# Nanobody substitutions at the KdsC interface

The target is 3-deoxy-D-manno-octulosonate 8-phosphate phosphatase KdsC from an Elusimicrobiota bacterium.

Target sequence: MKKQDAAKRAKKIKLVLMDVDGVLTDGHMYHVPGPEGHMVEFKGFHALDGIGLRLLRVFGVQTGVITGRRSPATEGRARSLGMRYIFMGFLAKVPPYEKILAQAGVKPEEVAYIGDDWTDIPVMNRIGLACAPANAVPEVKKKAHYVSLQRGGSGAVREICEFILKSQGRWPRVMEMVESGQWDPLPRETPVVENAHH

Starting nanobody, numbered sequentially along the chain: QVQLVESGGGLVQPGGSLRLSCVASGFTSSGEYMNWFRQAPGKEREFVAGVDLGDGSTYYADSVKGRFTVSRDDAKNTVYLQMNSLKPEDTGVYYCKRLNFWTLRGLWGQGTQVTVSS

Here is the predicted structure of the unmutated complex.
Amino acid sequence: MKKQDAAKRAKKIKLVLMDVDGVLTDGHMYHVPGPEGHMVEFKGFHALDGIGLRLLRVFGVQTGVITGRRSPATEGRARSLGMRYIFMGFLAKVPPYEKILAQAGVKPEEVAYIGDDWTDIPVMNRIGLACAPANAVPEVKKKAHYVSLQRGGSGAVREICEFILKSQGRWPRVMEMVESGQWDPLPRETPVVENAHH
Amino acid sequence: QVQLVESGGGLVQPGGSLRLSCVASGFTSSGEYMNWFRQAPGKEREFVAGVDLGDGSTYYADSVKGRFTVSRDDAKNTVYLQMNSLKPEDTGVYYCKRLNFWTLRGLWGQGTQVTVSS
């Protein structure tokens, strides 16, 4: 019952938004000494998520991040993945979500959101497909239509991308592209990058 | 040594049925897909049908939907392709392919001939 409802919702998705820490990453805060004596934060991203997110773009599904933290690592990863919306430093996630929704020209039921913590719940209550990685807090999992068996930073985003594409009937074409090695062209887009002021 | 062995091909009249088998030594279900492709004379190899060995979901090319069914027997490490209502345009060499979608590495079988002719 819950999986069938999630699949019906997934058929409508045109935009996938996600948190970064605990979703694209494992949620740990990593630091090394930097060249100017400051500690430099770095992040670990799972390579498998990259293929899933690129496949979404092949089929015209836009992608983006909304994160409470500013990070050059996040911006760099999101740009390399061709994400359309890169919104950083927003503790309250509904205002940037509403701005993205207006810019993307999509309806709320056409948006998927992947969140792992309490700050994600307000957006998850407003969209068509709410998703969570295995490490999400119980309150987030209760709100999710789809809970991945994988943890953030360890393939959760990849699994959710596959679920959306399978629900949309795209999987035969995915298999053909993988076999031929001839991938459909990616949309050429300039990302919208916003950093919260403070 | 990991190998894929297809069997069950043959000559059949239009409207007939065949069941292809693909046996994989060293077969595991985790993270893998088993796909059927076919190649008609003078044409490129095309996707037919497949199964996600992790969750059991199946998917079909439009040209075979409703006529072909993929199934599996995990105890025998075998994936089947049941082909019903066969047409002359289904003629070709049918290959099974194991694909690990985590690594994008795959392994082809040697193929089995299916001929649909009166």

All structures and outcomes here are predictions from a structural model, unverified by experiment.

## Round 1: N35F and W102L

Together, N35F and W102L are predicted to diminish binding sharply. In the starting design, the initial baseline, Asn35 in CDR1 rests against target Met175, and Trp102 in CDR3 against target Leu48. The variant cannot be placed reliably, so neither substitution can be singled out, and both are dropped.

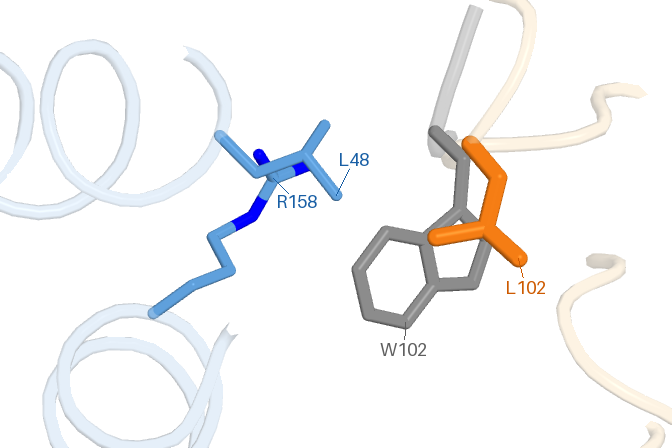
W102L, overlaid on the baseline pose, with the old side chain gray, the new one orange and target Leu48 and Arg158 blue. Here and below, any dashes link polar atoms that lie close in one sampled model; the discussion ignores those that don't recur across predictions.

## Round 2: N35F and L104T

Pairing N35F with L104T in CDR3 is predicted to be severely damaging, and the baseline stands. No dependable binding mode emerges. Phenylalanine may crowd target Met175, while threonine offers target Val178 less nonpolar surface than leucine. Sharing N35F with round 1 suggests, without proving, a common cause.

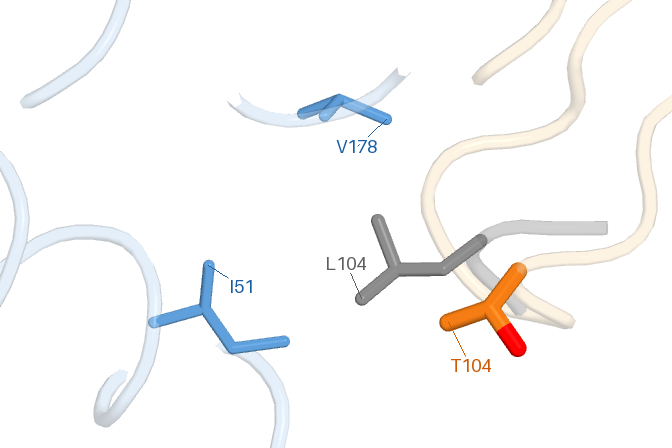
L104T, overlaid on the baseline pose, near target Ile51 and Val178.

## Round 3: Y33F and D55P

Y33F in CDR1 with D55P in CDR2 is predicted to diminish binding greatly. Binder Tyr33 hydrogen-bonds to target Lys166 and contacts Trp171, while binder Asp55 only grazes that lysine. Losing the hydroxyl or constraining the loop with proline could explain the variant's uncertain placement. Neither is kept.

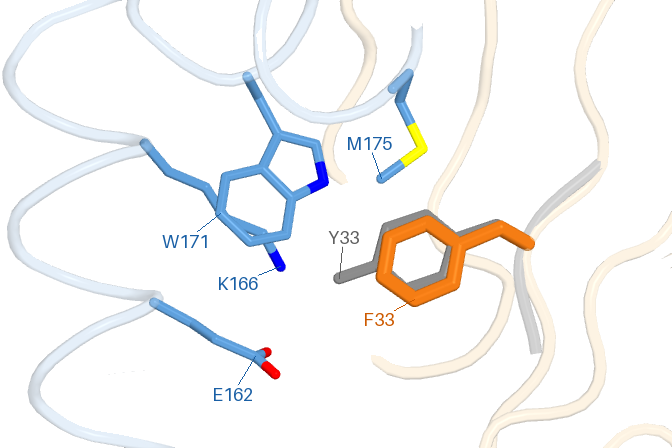
Y33F, overlaid on the baseline pose, near target Lys166 and Trp171.

## Round 4: K97D

K97D in CDR3 is predicted to be highly damaging and is discarded. Binder Lys97 forms a salt bridge with target Glu179. Aspartate probably turns this attraction into repulsion, and the variant has no reliable orientation.

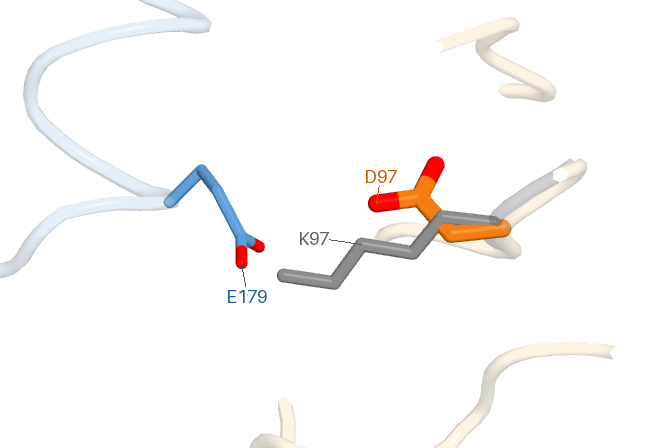
K97D, overlaid on the baseline pose, beside target Glu179.

## Round 5: F101K

F101K in CDR3 is predicted to boost binding and enters the baseline. Phenylalanine lies against target Arg158, Glu162, Trp171, Val174, Met175 and Val178, whereas lysine only brushes Leu48, Arg158 and Glu162. Binder Tyr33 trades target Lys166 for Met175, and binder Ser57 gains a hydrogen bond to that lysine. A positive charge near Glu162 may help, but the contacts do not clearly explain the gain.

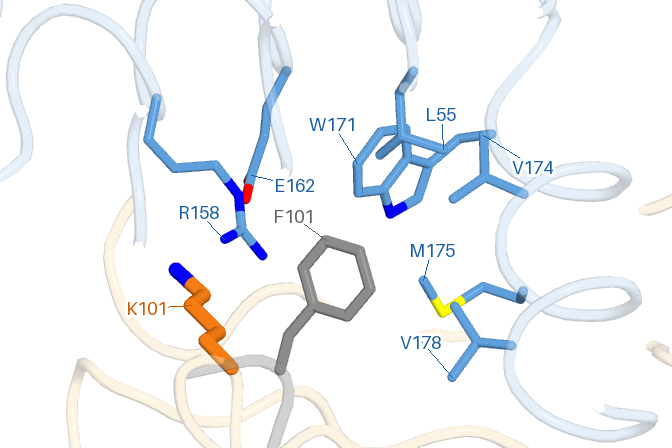
F101K among target residues including Arg158, Glu162 and Trp171.

## Round 6: K101H and W102Y

The combination of K101H and W102Y is predicted to diminish binding, leaving the baseline unchanged. Binder His101 gains a backbone hydrogen bond to target Arg158 but is probably mostly uncharged. Binder Trp102 reaches target His46, Ala47 and Leu48 in the baseline, whereas tyrosine retains only Leu48. Binder Tyr33 also loses target Met175. Any of these losses could contribute.

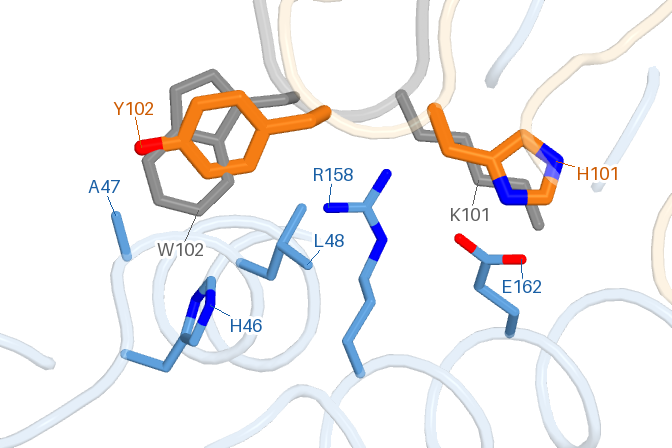
W102Y and K101H near target His46, Ala47, Leu48, Arg158 and Glu162.

## Round 7: N35I

On its own, N35I is predicted to be severely damaging and is not kept. Asparagine touches target Met175, while the isoleucine variant yields no trustworthy complex. Despite its nonpolar neighbor, this position appears to prefer a compact polar residue, consistent with both N35F variants.

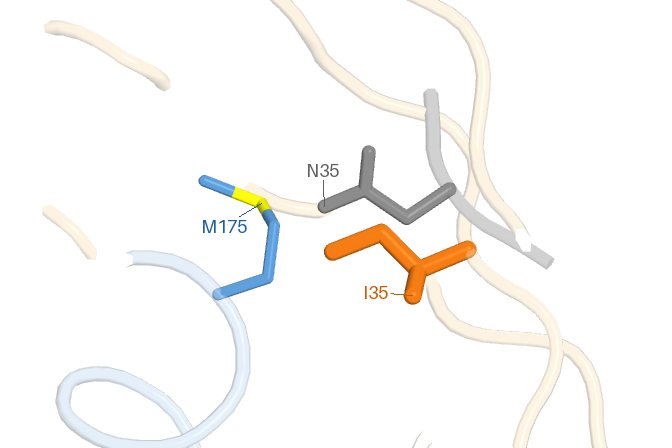
N35I beside target Met175.

## Round 8: D52G and K101F

D52G in CDR2, combined with K101F, is predicted to diminish binding steeply, so the baseline holds. Binder Asp52 forms a salt bridge with target Lys166, although it also lies near the like-charged Glu162. Because K101F restores the starting residue, only D52G separates this unplaceable variant from the starting design. The lost salt bridge or added flexibility may be responsible.

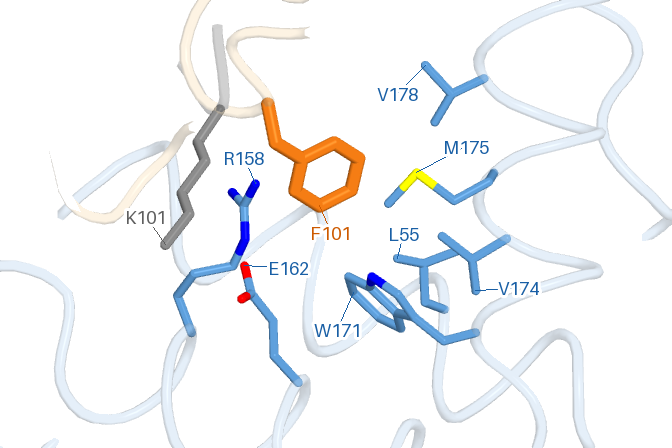
K101F among target residues including Arg158, Glu162 and Trp171.

## Round 9: K97S and W102F

K97S with W102F is predicted to be advantageous, and both are carried forward. Serine replaces the salt bridge to target Glu179 with a hydrogen bond. Phenylalanine keeps target His46 and Leu48 but releases Ala47, and binder Leu104 gains target Ile51. The smaller side chains may let CDR3 settle more closely, though their contributions cannot be separated.

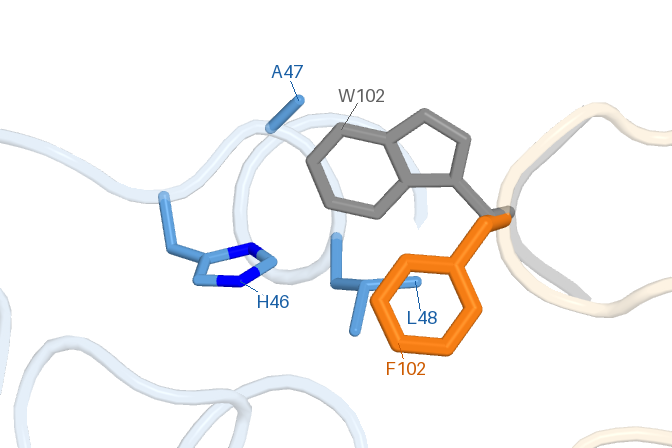
W102F beside target His46, Ala47 and Leu48.

## Round 10: Y33F and N35I

Introducing Y33F and N35I is predicted to be very damaging, and neither is adopted. Binder Tyr33 now hydrogen-bonds to target Arg158 and Glu162, which a phenylalanine side chain cannot do. The variant's placement is unresolved, but N35I, beside target Met175, has that effect alone in round 7, so the cost of Y33F remains unknown.

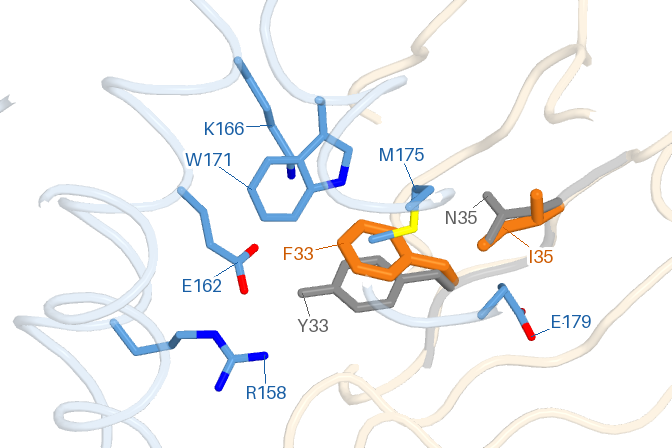
Y33F and N35I, overlaid on the baseline pose, near target Arg158, Glu162 and Met175.

## Round 11: K101R and R105K

The CDR3 substitutions K101R and R105K are predicted to boost binding, and both join the baseline. Binder Arg101 keeps the backbone hydrogen bond to target Arg158, lies against that residue despite their like charges, and forms a salt bridge with Glu162. Binder Phe102 loses target His46. Neither residue at binder position 105 makes steady contact, so the salt bridge is a plausible explanation, although K101R is not tested alone.

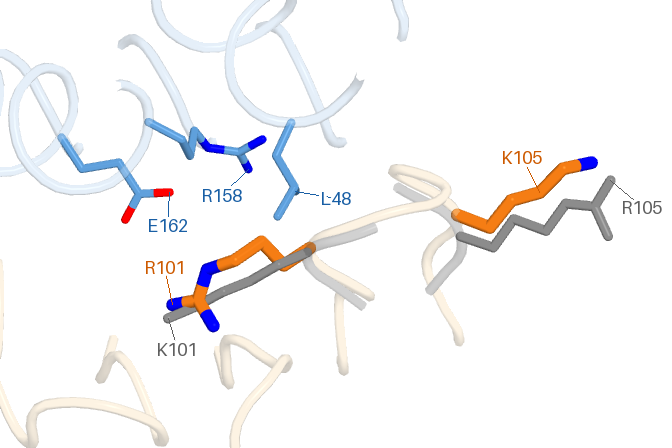
K101R and R105K with target Leu48, Arg158 and Glu162.

## Round 12: F102V and L104Y

F102V plus L104Y is predicted to be damaging and is set aside. Valine still touches target Leu48, while tyrosine preserves leucine's contacts with target Ile51 and Val178 and adds packing and a hydrogen bond with Arg158. These contacts do not account for the decline.

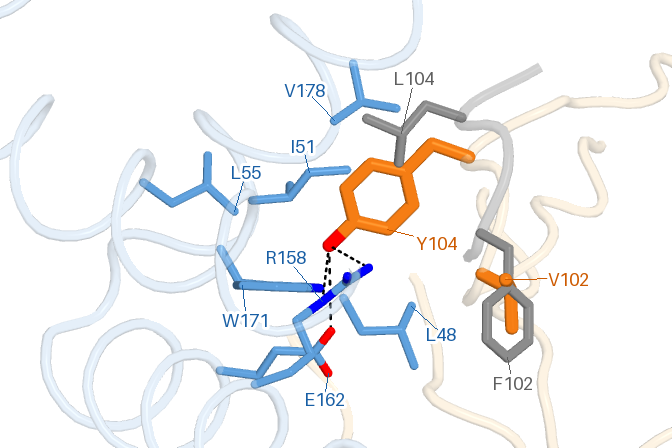
L104Y and F102V near target Leu48, Ile51, Arg158 and Val178.

## Round 13: L99V and F102P

Made together in CDR3, L99V and F102P are predicted to diminish binding greatly, and the baseline stays. Valine retains target Val178 and Glu179 but loses Met175, while proline still meets Leu48. Binder Tyr59 exchanges target Met175 for Lys166, binder Ser57 loses its hydrogen bond to that lysine, and binder Leu104 gains target Trp183. Reduced coverage of Met175 or a distorted loop could explain the result.

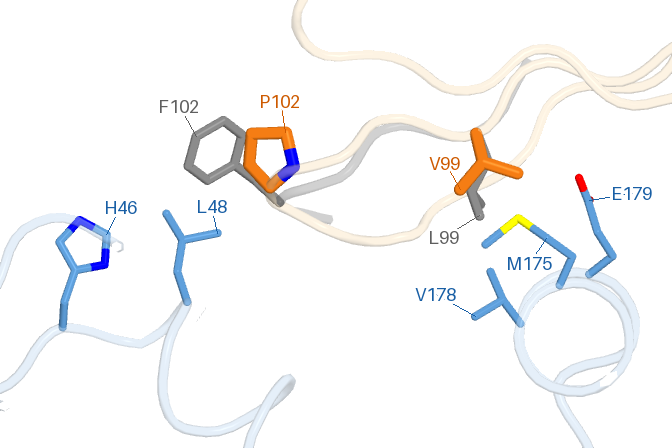
L99V and F102P near target Leu48, Met175, Val178 and Glu179.

## Round 14: D52N and L99F

The D52N and L99F pair is predicted to be highly damaging and is rejected. Asparagine removes a charge that pairs with target Lys166, and phenylalanine may overfill leucine's space against target Met175, Val178 and Glu179. Without a credible bound arrangement, both explanations remain tentative.

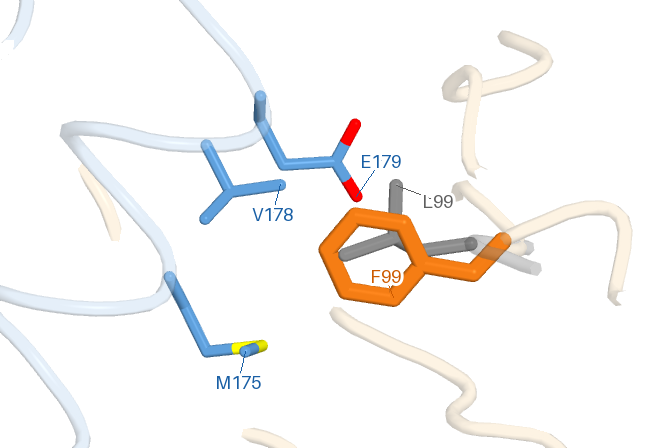
L99F, overlaid on the baseline pose, beside target Met175, Val178 and Glu179.

## Round 15: Y33S

Y33S is predicted to diminish binding drastically, so tyrosine stays. Its ring contacts target Trp171 and Met175, and it hydrogen-bonds to Glu162. Serine also has a hydroxyl but is probably too short for either role, and the variant cannot be positioned with confidence.

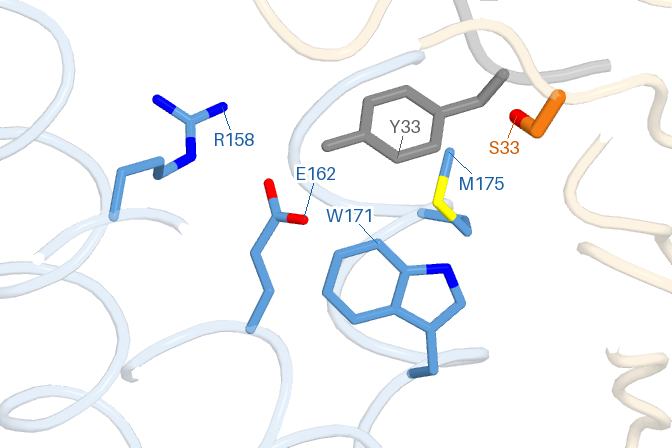
Y33S near target Arg158, Glu162, Trp171 and Met175.

## Round 16: T103S

T103S in CDR3 is predicted to be tolerated, with essentially no change, and the baseline keeps threonine. Neither side chain contacts the target consistently, which probably explains why the methyl group matters little.

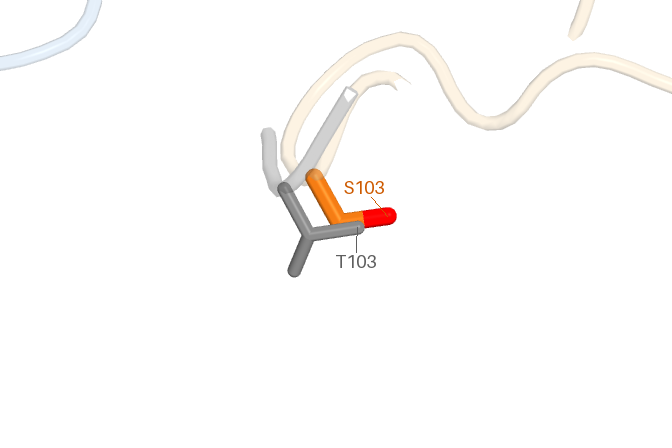
T103S, with no target residue close enough to be drawn.

## The final design and what the target favors

The best design comes from round 11 and differs from the start by K97S, F101R, W102F and R105K. It is predicted to bind far better, with a confidently modelled interface.

Final sequence: QVQLVESGGGLVQPGGSLRLSCVASGFTSSGEYMNWFRQAPGKEREFVAGVDLGDGSTYYADSVKGRFTVSRDDAKNTVYLQMNSLKPEDTGVYYCSRLNRFTLKGLWGQGTQVTVSS

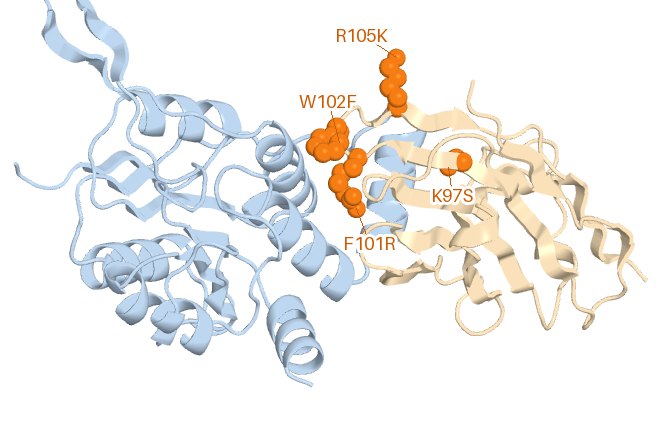
The final complex, with the target pale blue, the binder pale orange and side chains that differ from the start as orange spheres.

The predictions favor a binder that covers the target's helical patch around Trp171, Met175 and Val178. On the binder, this means aromatic Tyr33 and Tyr59, compact polar Asn35, and aliphatic Leu99 and Leu104, supported by the unvaried framework residues Phe37, Phe47 and Trp108. Binder Phe102 extends the coverage to target Leu48.

They also favor partners for the surrounding charges: binder Arg101 and Tyr33 for target Glu162, binder Asp52, Asp55 and Ser57 for target Lys166, and binder Ser97 and Asn35 for target Glu179.

The clearest predicted liabilities in the binder are a negative charge at 97, isoleucine at 35, and shortening Tyr33 to serine or Asp52 to glycine. Phenylalanine at 35, resizing Leu99, replacing Leu104 and removing the aromatic ring at 102 also look unfavorable, although that evidence comes only from paired substitutions.